Swapping residues in a nanobody against a DUF1653 protein

The target is a bacterial DUF1653 domain-containing protein: MNKGDDKPNYPAAGVYEHYKSAPTDRRYYQVLGTARHTETDEALVVYVPLYVTPEHTGLRLQVRPLAMFCETVQHNGKTIPRFQYIGPEL

The starting nanobody binder, numbered sequentially along its chain, is: QVQLVESGGALVQPGGSLRLSCAASGFIGDVLNMRWYRQAPGKEREWVAGMIVFISLLSYEDSVKGRFTISRDDARNTVYLQMNSLKPEDTAVYYCNVLDRKEYWGQGTQVTVSS

Here is the predicted structure of the unmutated complex.
Amino acid sequence: MNKGDDKPNYPAAGVYEHYKSAPTDRRYYQVLGTARHTETDEALVVYVPLYVTPEHTGLRLQVRPLAMFCETVQHNGKTIPRFQYIGPEL
Amino acid sequence: QVQLVESGGALVQPGGSLRLSCAASGFIGDVLNMRWYRQAPGKEREWVAGMIVFISLLSYEDSVKGRFTISRDDARNTVYLQMNSLKPEDTAVYYCNVLDRKEYWGQGTQVTVSS
Repeated sequence: MNKGDDKPNYPAAGVYEHYKSAPTDRRYYQVLGTARHTETDEALVVYVPLYVTPEHTGLRLQVRPLAMFCETVQHNGKTIPRFQYIGPEL
Repeated sequence: QVQLVESGGALVQPGGSLRLSCAASGFIGDVLNMRWYRQAPGKEREWVAGMIVFISLLSYEDSVKGRFTISRDDARNTVYLQMNSLKPEDTAVYYCNVLDRKEYWGQGTQVTVSS
């Protein structure tokens, strides 16, 4: 790598809302930070859903590849972020 | 029926202390976060402190750091806000808030800091 180890721009820690979120079924997530997979060197965004479902009633730590977390999607004819930053407040 | 009920608001002199409580009931599963907001007369509601339950991740607005402490009582499904070294500018209605499949708010409890 040239200069090689410039850090990428990681998503800020804070509250995000998934693009499928709806007024009657909100999908809030707390991003904790970005990790590196020690075997593959892949960057993974670490987050927790702030809601429960009948199938998952407790806290769930989840990871998603950085590129997939940060991508845009087509939704209702518009290009929007998969995860929209709401704010830094816990 | 989901309910958030704040209590503990009172009139107190500057430099005094109060402990606010937020009791949560009626949620299907675990309550995974609890947050405190406040609203002074004529001002917008502002975030004060928050907690991700079960992993002890806590966060505070800068002006309350070192004076306010959020904590939880698992047995009572209750989150507390211990407020020390109170100042007149802490005067507000304090609300608790939970993010789940909806955003839930309590009715608020009045804190007045006045000599």

All structures and outcomes here come from computed models, judged at the interface, and none is measured.

Problem. The binder's Gly29 and Asp30 lie in CDR1: Gly29 grazes target Val52 and Thr57, and Asp30 shares a backbone hydrogen bond with Thr57. In CDR3, Asp100 rests against target Tyr51 and hydrogen-bonds to Val52's backbone. How does G29D/D30G/D100A fare?

Solution. It ranks far lower, with no reliable placement on the target. Moving a glycine may reshape CDR1, but no swap can be singled out.

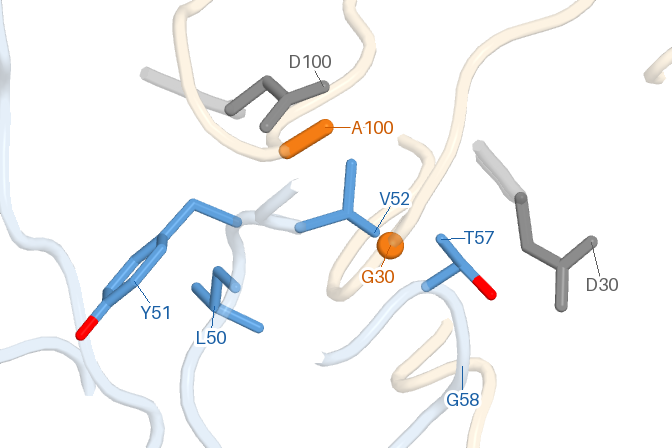
D100A and D30G, overlaid on the earlier pose near Tyr51, Val52 and Thr57, with old side chains gray, new ones orange and target residues blue. Here and below, any dashes link polar atoms that lie close in one sampled model; the text counts only contacts that most of the models share.

Problem. What if D100S alone shortens the binder side chain beside target Tyr51 and Val52?

Solution. The rank is about the same, so the start is kept. Ser100 only brushes target Arg26, Tyr28, Leu50 and Tyr51, suggesting that the aspartate's hydrogen bond is dispensable.

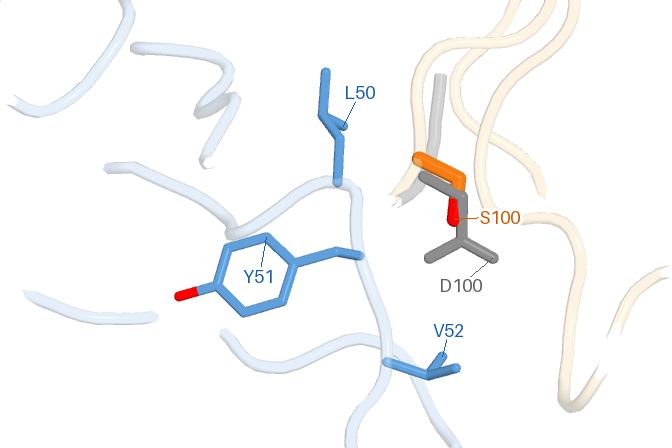
D100S beside target Leu50, Tyr51 and Val52.

Problem. The binder's Leu57 and Ser59, in CDR2, lean on target Leu90, while Leu99, in CDR3, meets target Tyr28 and Leu50. What comes of L57I/S59N/L99V?

Solution. The variant is roughly level and is not adopted. Ile57 contacts target Leu32, Asn59 skims Glu89, and Val99 meets Tyr28 and Leu90. The binder's Arg35 loses its hydrogen bond to Leu90, so gains and losses may cancel.

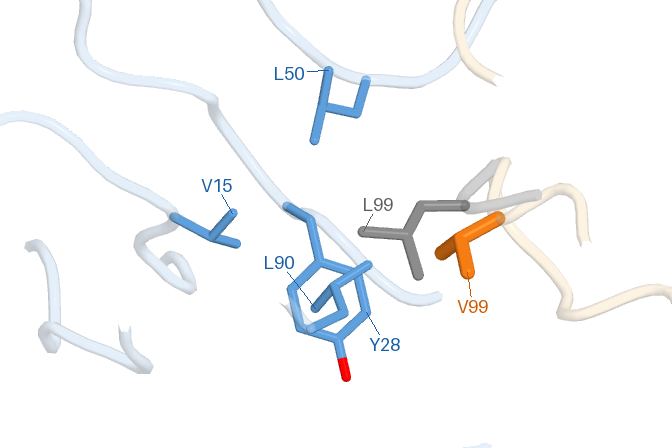
L99V among target Tyr28, Leu50 and Leu90.

Problem. The binder's Arg101, in CDR3, forms a salt bridge with target Asp25 and a backbone hydrogen bond with Arg26. What does R101P do?

Solution. Predicted binding is far worse, and the docking is uncertain. Proline has neither a charge nor a backbone NH, and this pose may rely on those links.

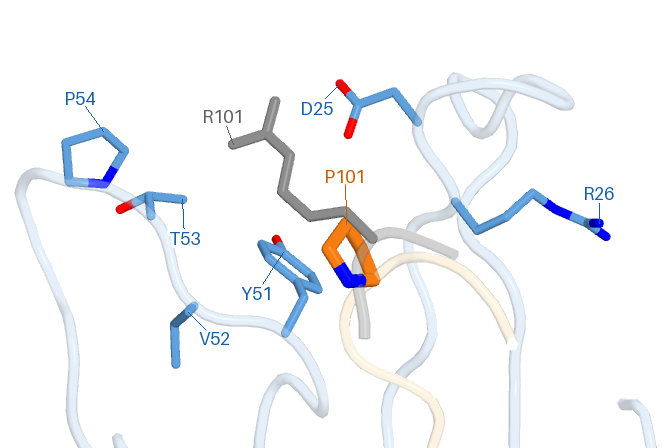
R101P, overlaid on the earlier pose near target Asp25 and Arg26.

Problem. The binder's Ile52, in CDR2, sits against target Gln30, while Asp30 bonds to target Thr57 and Ser59 touches Leu90. Where does D30N/I52F/S59T rank?

Solution. Far lower, without a dependable pose. Two swaps are conservative, which casts suspicion on the bulky phenylalanine without proving anything.

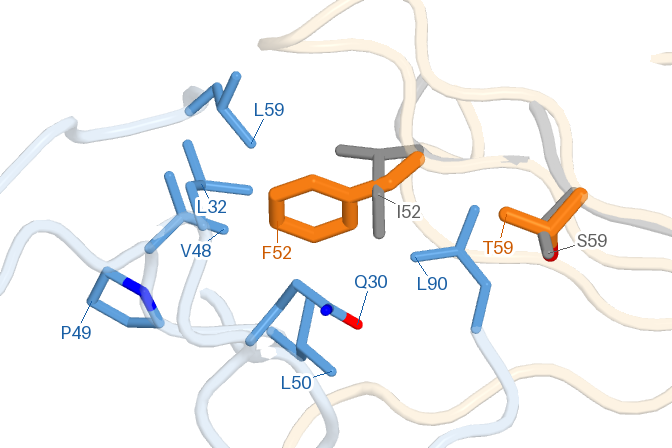
I52F and S59T, overlaid on the earlier pose near target Gln30 and Leu90.

Problem. The binder's Leu58, in CDR2, just reaches target Leu90. D30Y/L58V/D100I replaces it and the aspartates bonded to target Thr57 and Val52. With what result?

Solution. The variant is much inferior by the score and finds no settled position. Larger, less polar residues may crowd the target's loop, though the swaps' effects cannot be separated.

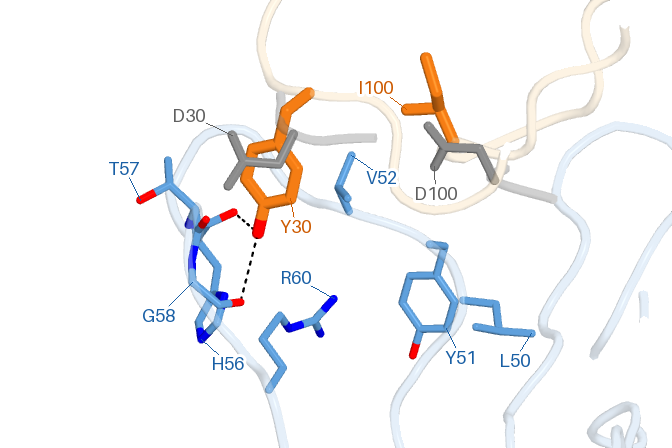
D30Y and D100I beside target Tyr51, Val52 and Thr57.

Problem. What happens when R101E reverses the binder charge that pairs with target Asp25?

Solution. The rank falls sharply and the pose becomes unreliable. In this arrangement, glutamate would face another acid, a plausible source of repulsion.

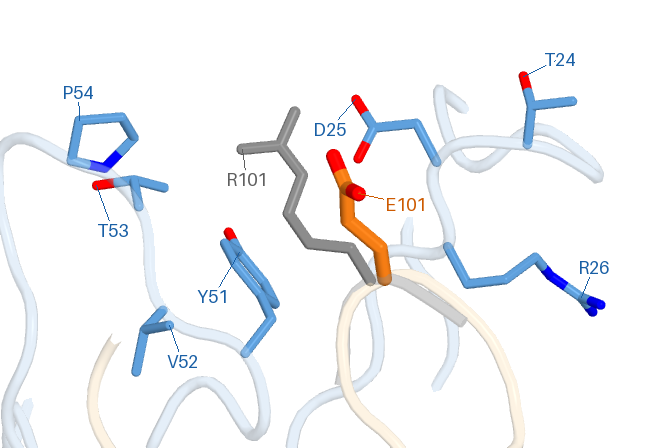
R101E, overlaid on the earlier pose near target Asp25 and Arg26.

Problem. G29P/I52V/R101Y changes the binder's light touch on target Val52 and Thr57, its contact with Gln30 and its partner for Asp25. How does it compare?

Solution. It is predicted to bind far worse, with no clear docking. The missing salt bridge could contribute, as could a stiffer CDR1.

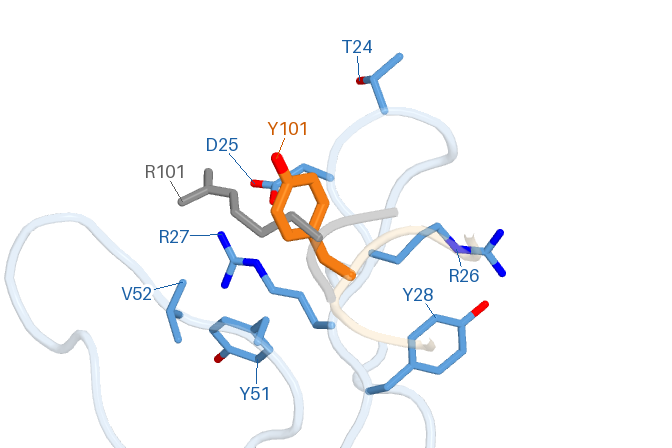
R101Y, overlaid on the earlier pose near target Asp25, Arg26 and Tyr28.

Problem. The binder's Gly50, in CDR2, grazes target Leu90, with Gly29 near target Thr57 and Ile52 against Gln30. What follows from G29K/G50R/I52W?

Solution. It ranks far lower and cannot be placed with confidence. All three swaps add bulk, possibly more than the interface holds.

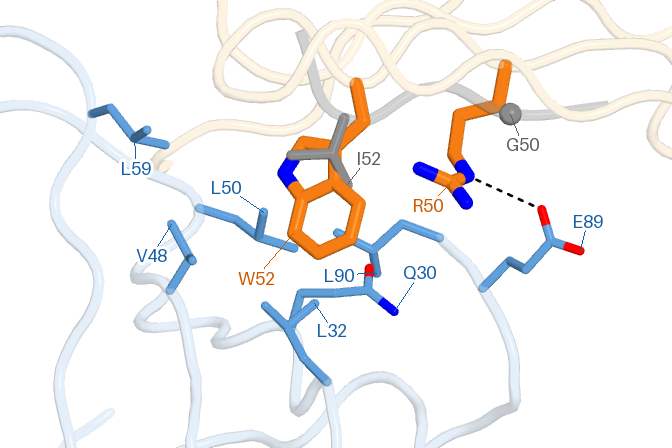
I52W and G50R near target Gln30, Leu50 and Leu90.

Problem. The binder's Asn33, in CDR1, makes faint contact with target Leu50. How does N33H do?

Solution. It is far inferior by the score, and its pose is doubtful. The ring may be too large here, but so faint a contact explains little.

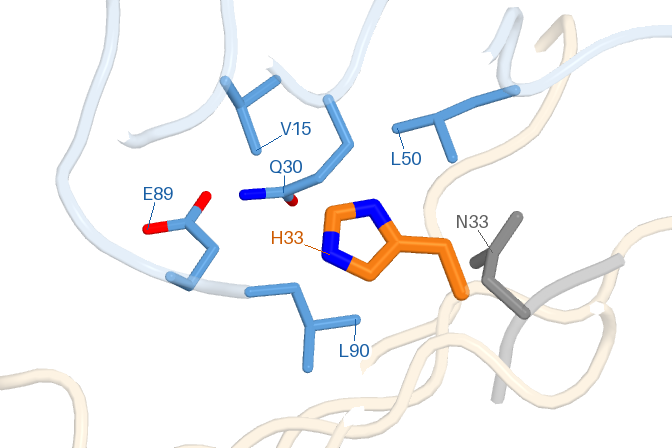
N33H near target Gln30, Leu50 and Leu90.

Problem. N33V/L58T/R101E alters the binder's light contacts with target Leu50 and Leu90, along with the salt bridge to Asp25. What is the outcome?

Solution. It ranks higher and becomes the best design so far. The pose shifts: Val33 brushes target Leu50 and Leu90, Thr58 has no lasting contact, and Glu101 just reaches Val52. The binder's Phe54 gains target Val48 and Arg60, and its Ile52 gains Leu50. Its Asp30 loses the bond to Thr57, and its Leu32 leaves Gly58 and Leu59.

R101E alone ranks far lower, so its companions evidently matter, perhaps by favoring a pose that needs no salt bridge.

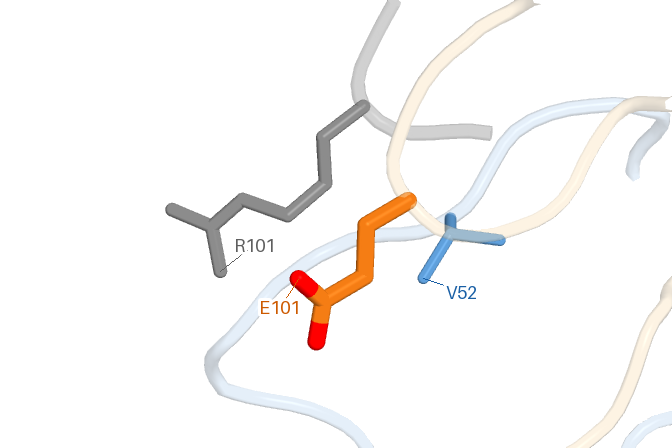
R101E near target Val52, with the old binder overlaid on the new pose.

Problem. The binder's Leu32, in CDR1, now nestles against target Leu50, Tyr51, Val52 and Arg60. In CDR2, Met51 skims target Leu90, while Ser59 contacts Leu90 and hydrogen-bonds to Pro88's backbone. What about L32M/M51N/S59D?

Solution. Predicted binding drops steeply, and no pose is trustworthy. One possibility is that aspartate cannot donate the hydrogen bond that serine supplies.

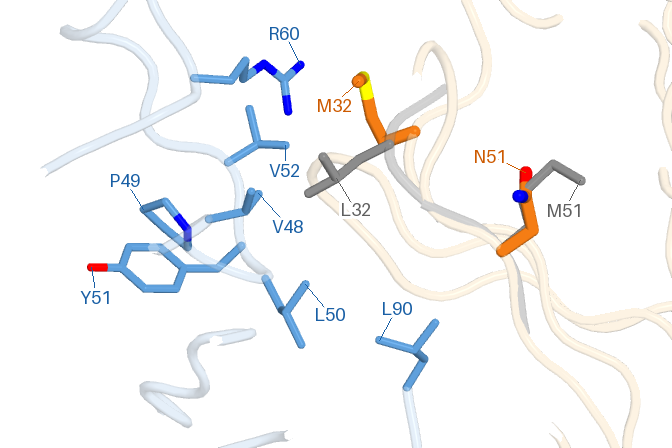
L32M and M51N, overlaid on the earlier pose near target Leu50, Tyr51, Val52 and Leu90.

Problem. The binder's Phe54, in CDR2, lies against target Val48, Arg60 and Leu61. What does F54E bring?

Solution. A far lower rank and an unresolved docking. Despite the nearby arginine, this patch seems to need nonpolar surface more than an opposite charge.

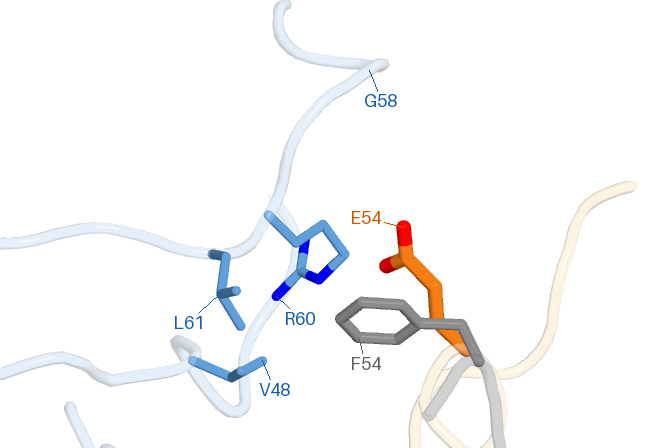
F54E beside target Val48, Arg60 and Leu61.

Problem. The binder's Arg35, in CDR1, presses on the target's final residue, Leu90, and hydrogen-bonds to its backbone. How does R35Y fare?

Solution. The variant is far inferior by the score, lacking a credible pose. A rigid, neutral ring probably cannot match arginine's reach or its attraction to the chain's acidic end.

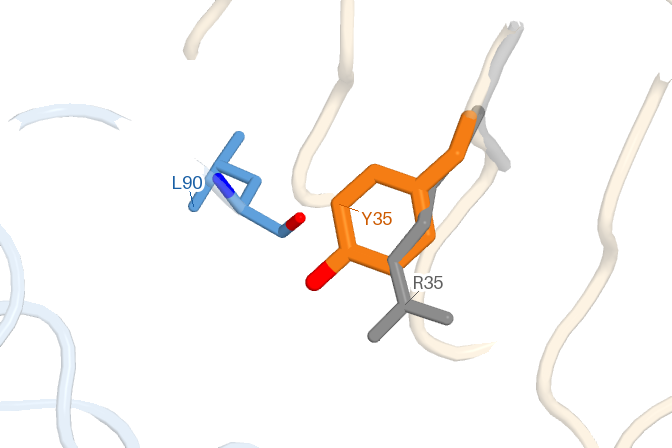
R35Y, overlaid on the earlier pose near target Leu90.

Problem. What if L32R replaces the binder leucine that contacts target Leu50, Tyr51, Val52 and Arg60?

Solution. It is predicted to bind much worse, with its placement uncertain. A positive charge probably sits poorly among nonpolar groups and beside another arginine.

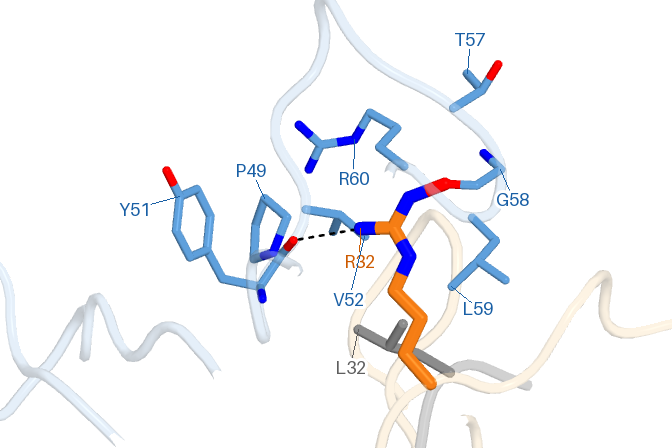
L32R near target Tyr51, Val52 and Arg60.

Problem. The binder's Leu57 lightly touches target Gln30, Leu32 and Leu90, while Phe54 covers Val48 and Ser59 bonds to Pro88. Where does F54E/L57P/S59Y land?

Solution. Far lower, with no convincing pose. F54E does this alone, so little can be learned about the other swaps.

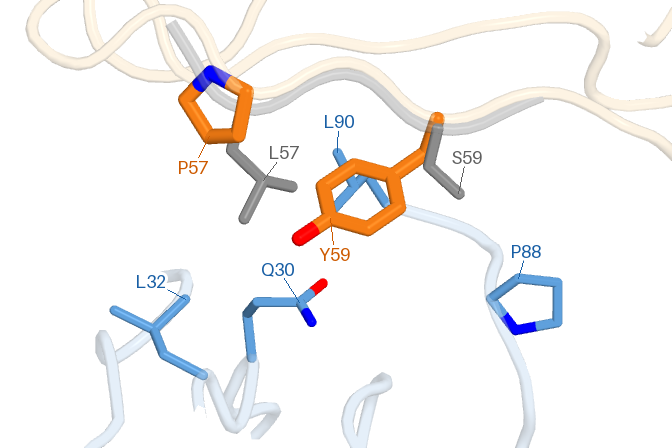
S59Y and L57P, overlaid on the earlier pose near target Gln30, Pro88 and Leu90.

Problem. The binder's Ile52 now contacts target Gln30, Val48, Leu50 and Leu90. What does I52L, which only moves a branch, do?

Solution. It is superior by the score and is carried forward. Leu52 keeps all those partners except Leu50, while binder Val33 settles against target Leu90 and binder Leu57 against Gln30. The new shape may let its neighbors fit more closely.

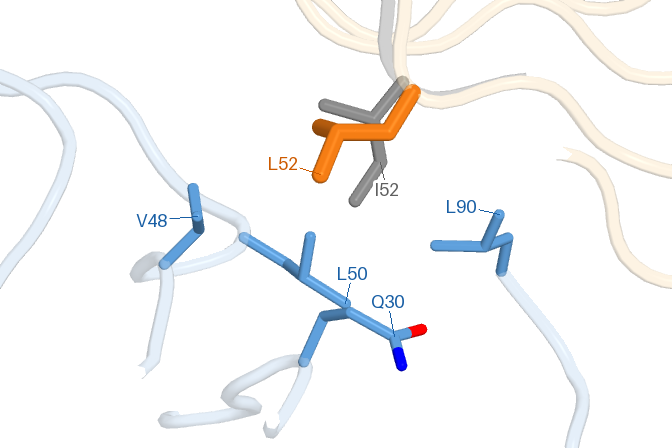
I52L among target Gln30, Val48, Leu50 and Leu90.

Problem. The binder's Asp100 now merely grazes target Val52. What is the effect of D100A?

Solution. The variant ranks higher and is kept. Ala100 also just grazes Val52, but the binder's Leu32 and Phe54 move onto target Leu59, giving up Leu50, Tyr51 and Arg60, and its Leu99 gains Tyr51. Shedding an unpaired charge may help. The swap's earlier appearance, with two CDR1 changes on the starting design, is a poor guide to its effect here.

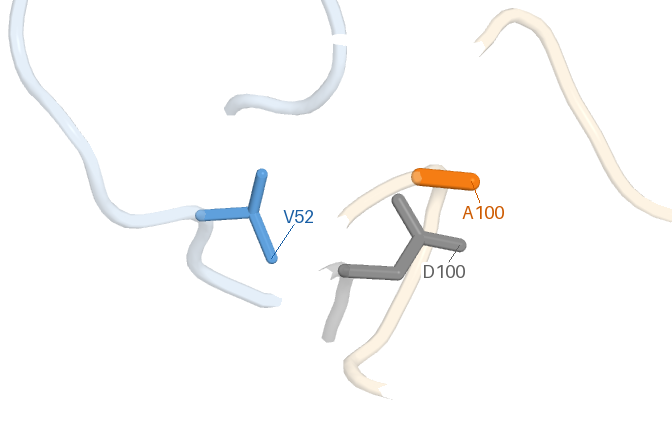
D100A beside target Val52.

The best design overall carries N33V/I52L/L58T/D100A/R101E. It ranks far above the start, and its interface is predicted with confidence: QVQLVESGGALVQPGGSLRLSCAASGFIGDVLVMRWYRQAPGKEREWVAGMLVFISLTSYEDSVKGRFTISRDDARNTVYLQMNSLKPEDTAVYYCNVLAEKEYWGQGTQVTVSS

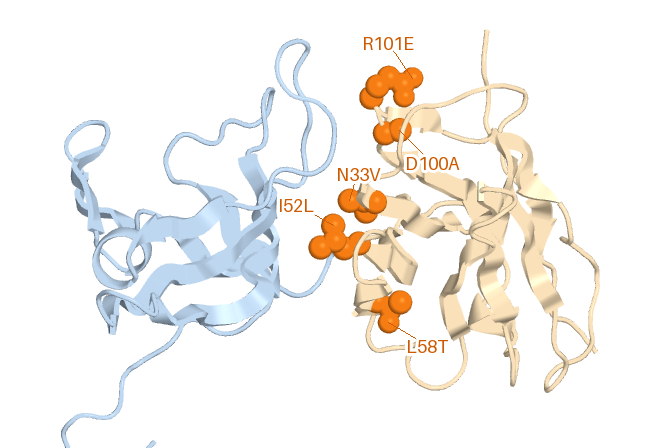
The final complex, with the target pale blue, the binder pale orange and side chains that differ from the start as orange spheres.

The predictions favor a binder that surrounds the target's tail. Binder Arg35 and framework Trp47 hydrogen-bond to Leu90's backbone, Ser59 bonds to Pro88's, and the aliphatic Val33 and Leu52 enclose Leu90.

Alongside, they favor nonpolar side chains: binder Leu52 and Leu57 against target Gln30, Leu52 and aromatic Phe54 on Val48, Phe54 and Leu32 on Leu59, and Leu99 on Tyr51 and Val52. Binder position 100 does well small and neutral.

They disfavor arginine at binder position 32, glutamate at 54, histidine at 33 and tyrosine at 35, and, less certainly, large rings at 52. Arginine at 101 appears to matter in the starting pose but is dispensable in the shifted one, so each swap is best judged together with its neighbors.